Target, a putative LuxR family transcriptional regulator from Streptomyces: MGALTDTEHIVAGHVASGHSNPEIAARMYISRRTVGSHVSNILQKLGMTSRVELAAEVIRRRGLDEPPPPD

Starting binder, a nanobody: ELQLVESGGGLVQAGGSLTVSCAASGRDFRINTMAWSRQAPGKERELVAGINRDGNTVYADTVKGRFTISRDNAKNTLYLQMNSLKPEDTAMYYCAAVASDPTDPYGVTVYWGQGTQVTVSG

Backbone model:
């Protein structure tokens, strides 16, 4: 995901996995409001309008030979 | 641990229809977002369609109005109905699923099937 922060990458992954904002908040130990802000920022940065669009983009960017980077 | 097996590919004439299926098995089929991607010879893999657990869908512009993605949670199966097929739809079609992975630097793992070949002649 282009210019996403490390935290935004993690939130985007949860969204792509279908987790709701309360589920993300619980897993990351942050408020639901903070999660909502991250989701809005991610969608805006990627030019997307929906969570399913974001999930599809995660799939598109994670191709066949893309294991997680070592860092 | 999640396994995805595609089927239903084959040879079809331009203008025809075909349905490909993806059977999911393993840990937790209540998987979240699933998708179809395709890769034509000499090209990069491209997203075709995605569907989340709530049934919301997204389609690539090149297939809108012709392809329909759906899922049957009772059968643990993802479908892609392809209508009005064109020779440029010829590709290996891959099923994909996204799962959270807190050990991944990006927080996700994408699971892929082996693919099913769709060939459109004409």
């Amino acid at each position: 995901m282009g210019a996403l922060t490390d935290t935004e990458h993690i939130v985007a992954g949860h969204v792509a996995s279908g987790h709701s904002n309360p589920e993300i908040a619980a897993r990351m130990y942050i408020s639901r409001r903070t999660v909502g802000s991250h989701v809005s920022n991610i969608l805006q940065k990627l030019g997307m309008t929906s969570r399913v669009e974001l999930a599809a983009e995660v799939i598109r960017r994670r191709g066949l030979d893309e294991p997680p980077p070592p860092d | 641990e999640l396994q995805l097996v595609e089927s239903g590919g084959g040879l079809v004439q331009a203008g025809g229809s075909l349905t490909v299926s993806c059977a999911a098995s393993g840990r937790d089929f209540r998987i979240n977002t699933m998708a179809w991607s395709r890769q034509a010879p000499g090209k990069e893999r491209e997203l075709v369609a995605g569907i989340n657990r709530d049934g919301n869908t997204v389609y690539a512009d090149t297939v809108k109005g012709r392809f329909t993605i759906s899922r049957d949670n009772a059968k643990n199966t993802l479908y892609l109905q392809m209508n009005s097929l064109k020779p440029e739809d010829t590709a290996m079609y891959y099923c994909a699923a996204v799962a959270s992975d807190p050990t991944d630097p990006y927080g996700v793992t994408v699971y892929w099937g082996q693919g099913t070949q769709v060939t459109v002649s004409g």

The site is mostly helical. Target residues V52, A55, A56 and I59 form a nonpolar patch, flanked by exposed backbone at A16 to G18 and the polar side chains of H14, H19 and R62. The nanobody meets it with its framework and all three binding loops, CDR1 to CDR3. Numbering runs sequentially along each chain, without an antibody scheme.

Every structure and outcome here comes from computation, and nothing has been measured in a lab. Each variant is built on the best design so far and compared with it, and a change is kept only if it improves the prediction.

## Position 110

Problem: Binder V110, in CDR3, rests against target R62. What follows from V to Q at position 110?

Solution: Predicted binding is reduced. The variant cannot be placed reliably, so its contacts are unknown. A compact nonpolar group may suit the hydrocarbon stem of arginine better than a longer, polar amide does.

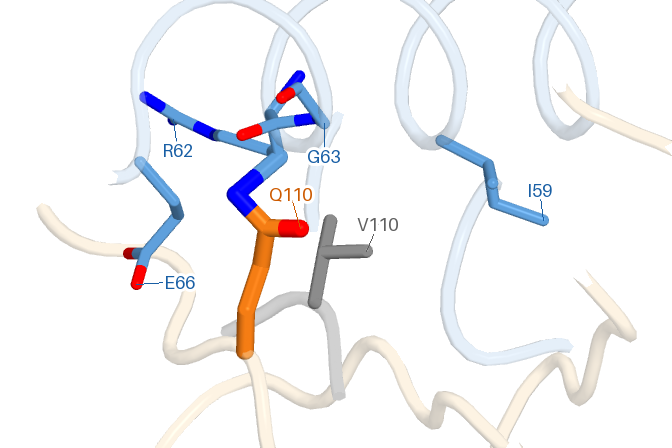
V to Q at position 110, with the old side chain gray, the new one orange, and target I59, R62, G63 and E66 blue. These views use one predicted model apiece and draw its polar contacts as dashes; the discussion ignores those that don't recur across predictions.

## Threonine at 100

Problem: Binder S100, in CDR3, hydrogen-bonds to target H14, S17 and H19. How does S to T at position 100 fare?

Solution: Predicted binding is essentially unchanged. Threonine only grazes target S17 and H19, while binder R45 and W112 reach target E66. Either serine's bonds matter little or these gains offset their loss.

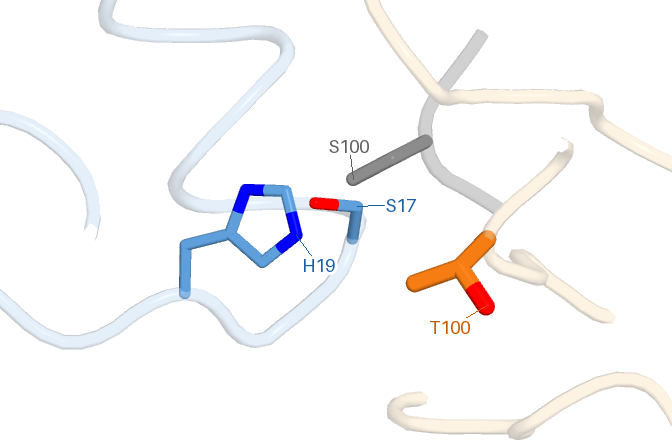
S to T at position 100 beside target S17 and H19, with the old binder laid onto the new pose.

## Methionine at 100

Problem: S to M at position 100 removes the hydroxyl facing target H14, S17 and H19. What happens?

Solution: The calculation has no clear preference. Methionine lies against target G13, H14, S17 and H19, so packing may substitute for hydrogen bonding.

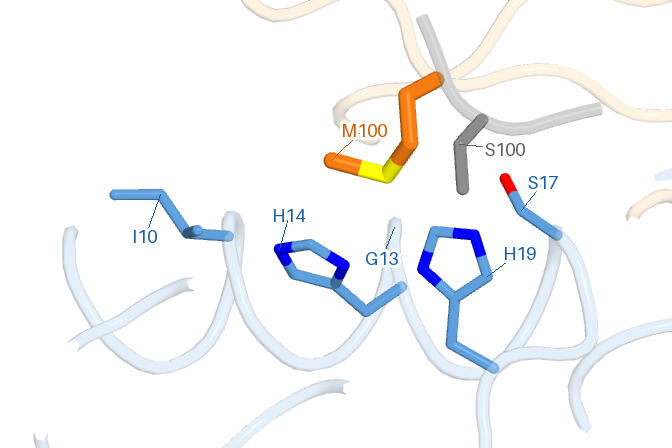
S to M at position 100, with target I10, G13, H14, S17 and H19.

## Position 56

Problem: Binder N56, in CDR2, touches target V52. What does N to W at position 56 do?

Solution: The modelled interface is about as good as before. The large ring finds no partner beyond target V52, which binder N52 stops touching, so the added bulk seems to buy little.

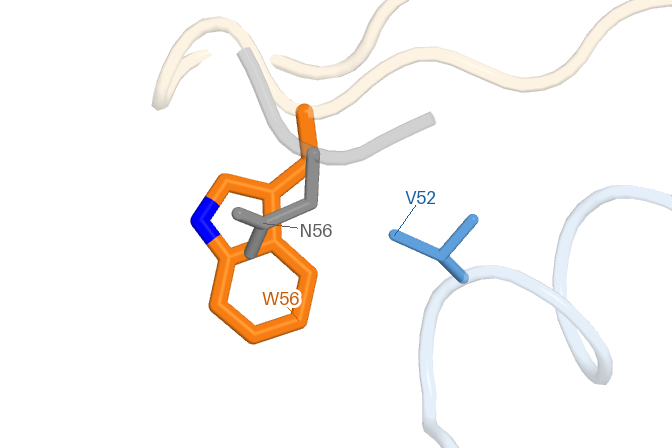
N to W at position 56, with target V52.

## Position 32

Problem: Binder N32, in CDR1, brushes target S17. What comes of N to Y at position 32?

Solution: Predicted binding stays about level. Tyrosine also just brushes S17, apparently finding no surface on which to bury its ring.

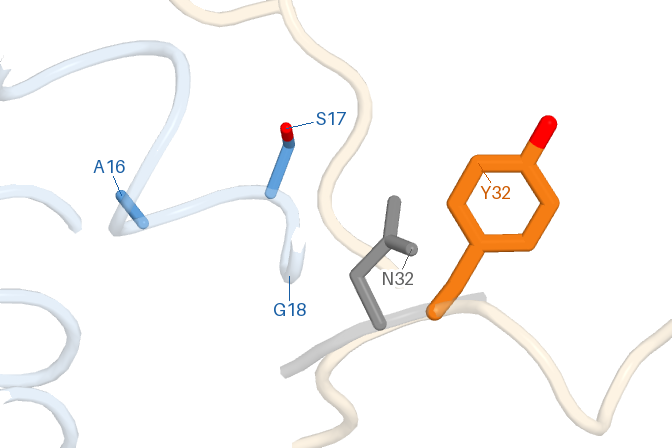
N to Y at position 32, with target A16, S17 and G18.

## Position 105

Problem: Binder P105, in CDR3, has marginal contact with target I10. How does P to M at position 105 compare?

Solution: It is neither favored nor disfavored. Methionine makes no lasting contact with the target, suggesting that this position is peripheral.

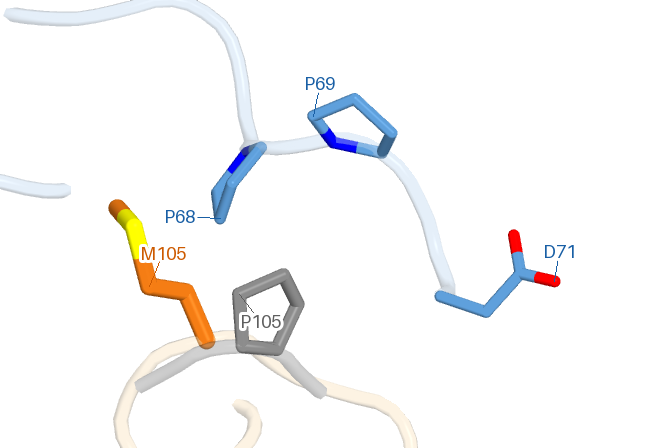
P to M at position 105, with target P68, P69 and D71.

## Position 53

Problem: Binder R53, in CDR2, hydrogen-bonds to the backbone of target G18. What is the effect of R to L at position 53?

Solution: The variant is expected to bind about equally well. Leucine's side chain cannot make that bond and has no steady partner. The bond may be worth little, or new packing by binder Y106 and V110 may compensate.

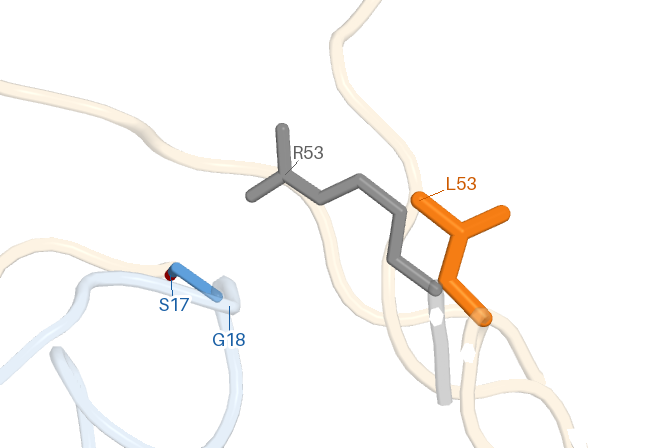
R to L at position 53, with target S17 and G18.

## Position 106

Problem: Binder Y106, in CDR3, leans on target H9. What follows from Y to N at position 106?

Solution: Predicted binding is improved, and the change is kept. Asparagine only skims target H9, G13 and R62, but binder R45 now meets target G63 and E66, and binder W112 hydrogen-bonds to E66. Removing the bulky ring may let the framework settle closer.

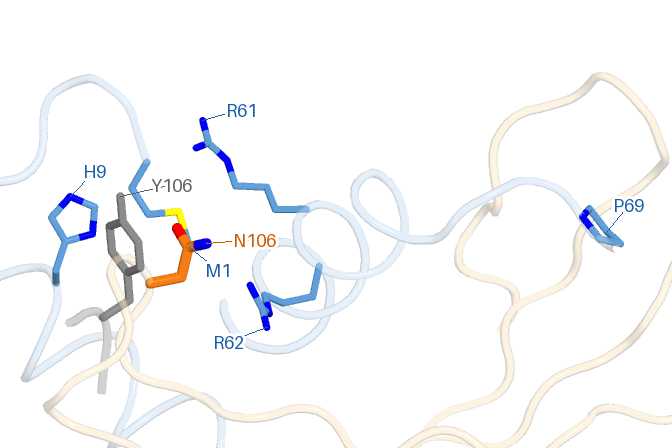
Y to N at position 106, with target M1, H9, R61, R62 and P69.

## Position 52

Problem: With N106 in place, binder N52 in CDR2 scarcely reaches target V52. What does N to P at position 52 do?

Solution: The calculation disfavors it. No dependable binding arrangement emerges. Proline restricts the backbone and lacks an amide hydrogen, so it may distort CDR2.

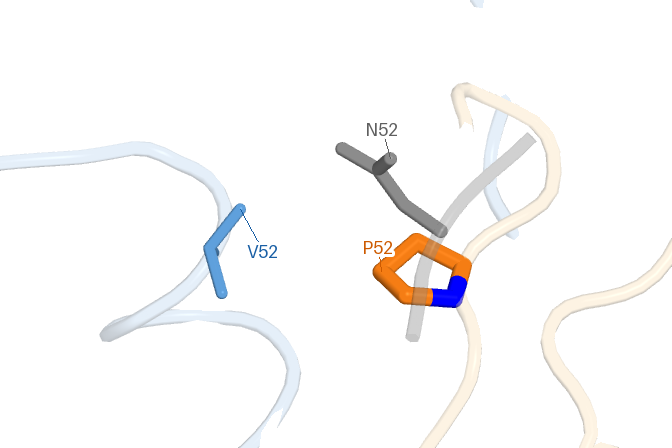
N to P at position 52, with target V52.

## Isoleucine at 100

Problem: Binder S100 now touches target H14 and hydrogen-bonds to H19. How does S to I at position 100 fare?

Solution: This variant is expected to be a weaker binder. Its placement is too uncertain for contacts to explain why. Branched threonine and long methionine are tolerated in the starting design, so the trouble may be bulk combined with branching near the backbone, or the presence of binder N106.

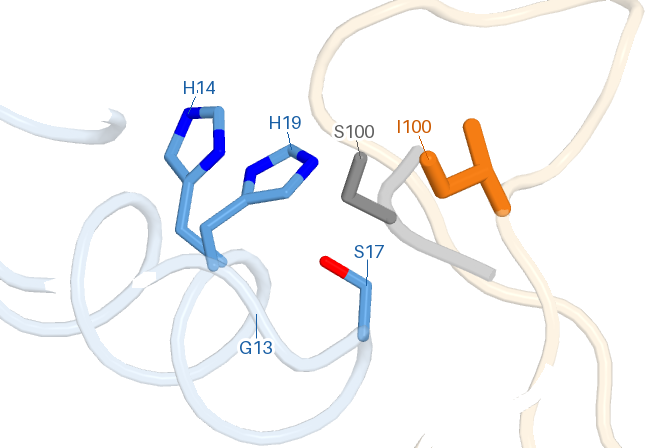
S to I at position 100, with target G13, H14, S17 and H19.

## Position 109

Problem: Binder T109, in CDR3, has no consistent target partner. What happens with T to E at position 109?

Solution: Predicted binding hardly moves. Glutamate makes only glancing contact with target R62, which loses its salt bridge to binder D104. Placing an acid near an arginine evidently does not ensure a useful pair.

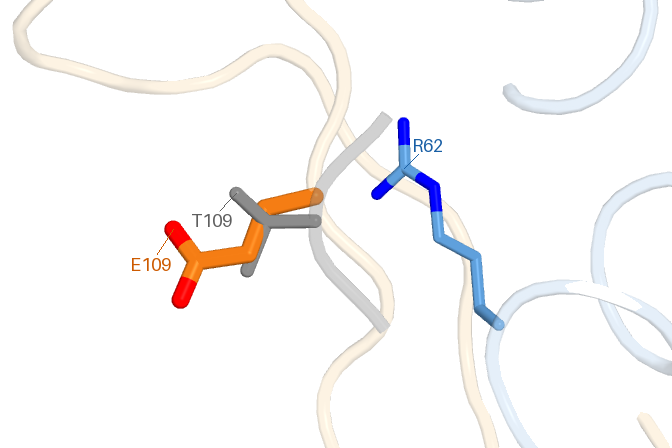
T to E at position 109, with target R62.

## Position 33

Problem: Binder T33, in CDR1, hydrogen-bonds to the backbone of target A16, pairs backbone to backbone with S17 and touches A55. What comes of T to I at position 33?

Solution: The modelled interface deteriorates sharply. The binder no longer docks with confidence. Isoleucine is larger and has no hydroxyl, so it probably crowds the target backbone while depriving it of a bonding partner.

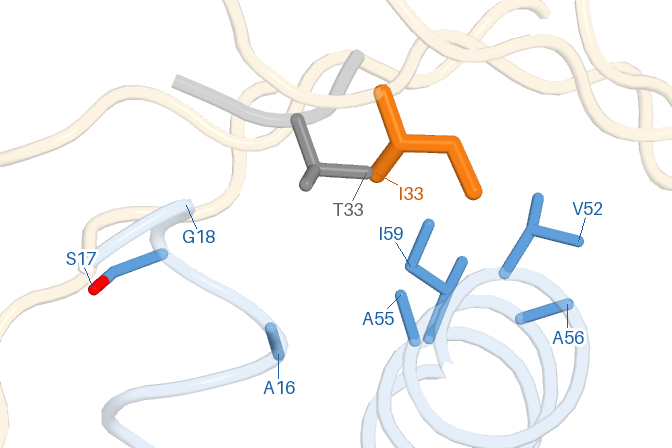
T to I at position 33, with target residues including A16, S17, A55 and I59.

## Position 108

Problem: Binder V108, in CDR3, sits against the target's G13, V58 and R62. How does V to P at position 108 compare?

Solution: Predicted binding is reduced. Proline keeps target G13 and makes a backbone hydrogen bond to R62, but the packing against target V58 and R62 is gone, as is the salt bridge from binder D104. The ring may reshape the loop and fill this space less well.

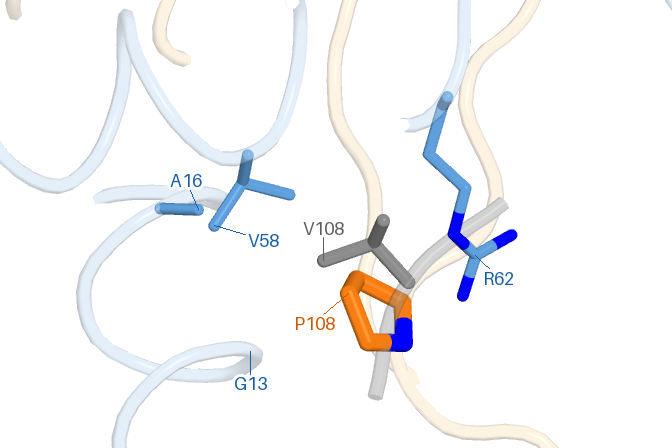
V to P at position 108, with target G13, A16, V58 and R62.

## Tyrosine at 100

Problem: Binder S100 still touches target H14 and bonds to H19. What is the effect of S to Y at position 100?

Solution: The calculation rates the two about alike. Tyrosine lies along both histidines, perhaps making up for the lost hydrogen bond. Size alone is therefore unlikely to explain the isoleucine result.

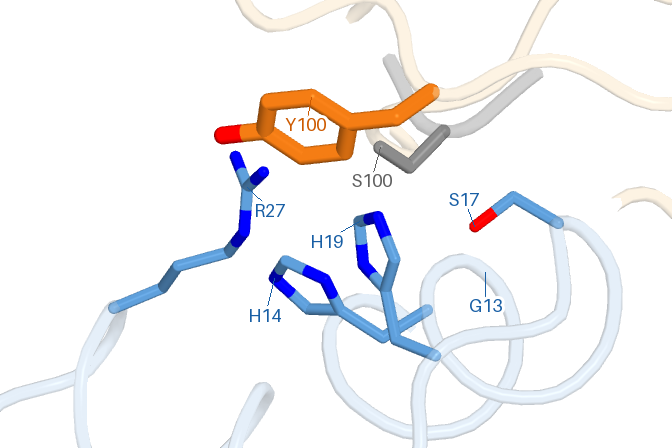
S to Y at position 100, with target G13, H14, S17, H19 and R27.

## Position 98

Problem: Binder V98, in CDR3, contacts target A16, S17 and I59. What does V to A at position 98 do?

Solution: The modelled interface improves greatly, and the change is kept. Alanine still touches target A16 and I59. Binder N32 now bonds to the backbone of target S17, while binder T33 shifts its backbone pairing from target S17 to A16 and reaches I59. The smaller side chain probably lets CDR1 seat more snugly.

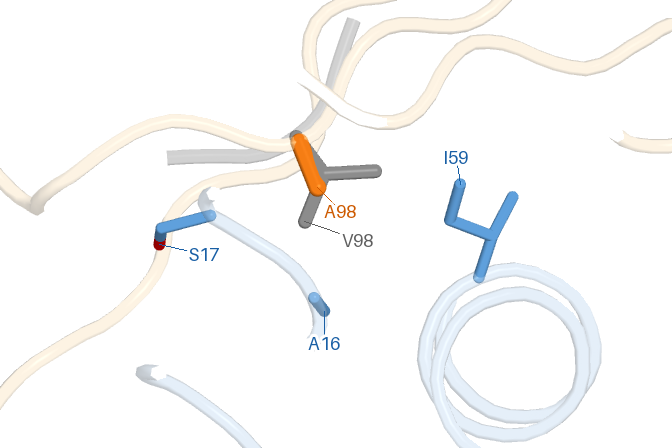
V to A at position 98, with target A16, S17 and I59.

## Position 35

Problem: Binder A35, in CDR1, touches target I59. What follows from A to F at position 35?

Solution: The variant is expected to be a much weaker binder. Phenylalanine still meets target I59, but binder N32 loses its bond to target S17, and binder T33 loses its backbone pairing with target A16 and its contact with A55. The ring likely wedges CDR1 away.

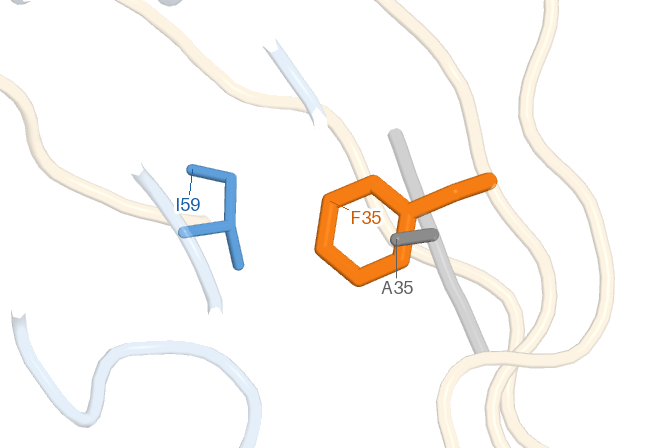
A to F at position 35, with target I59.

## The resulting design

The best design overall carries Y to N at position 106 and V to A at position 98: ELQLVESGGGLVQAGGSLTVSCAASGRDFRINTMAWSRQAPGKERELVAGINRDGNTVYADTVKGRFTISRDNAKNTLYLQMNSLKPEDTAMYYCAAAASDPTDPNGVTVYWGQGTQVTVSG

Its predicted binding is far better than that of the start, although the modelled interface is only moderately confident.

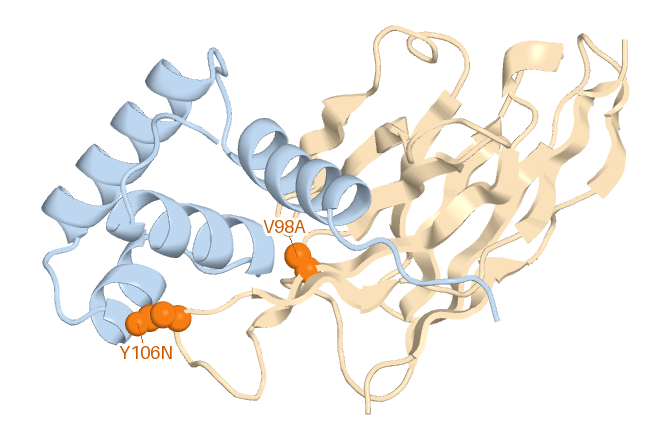
The final complex, with the target pale blue, the binder pale orange and the changed side chains at 98 and 106 as orange spheres.

The predictions favor a binder that fits closely against the target's A16 and S17 backbone and its I59 side chain. That means small residues at binder positions 35 and 98, and a threonine at 33 that can both hydrogen-bond and pack. Valines at binder 108 and 110 suit the surface around target R62, with framework L47 and W112 covering nearby residues. At binder 106, asparagine is preferred to tyrosine, and in the final model it touches target I10 and bonds to H14.

Binder positions 32, 53, 56, 105 and 109 each tolerate the one replacement tried, without predicted gain, and position 100 accepts threonine, methionine or tyrosine. The calculations advise against added bulk at 35 or 98, isoleucine at 33 or 100, proline at 52 or 108, and glutamine at 110.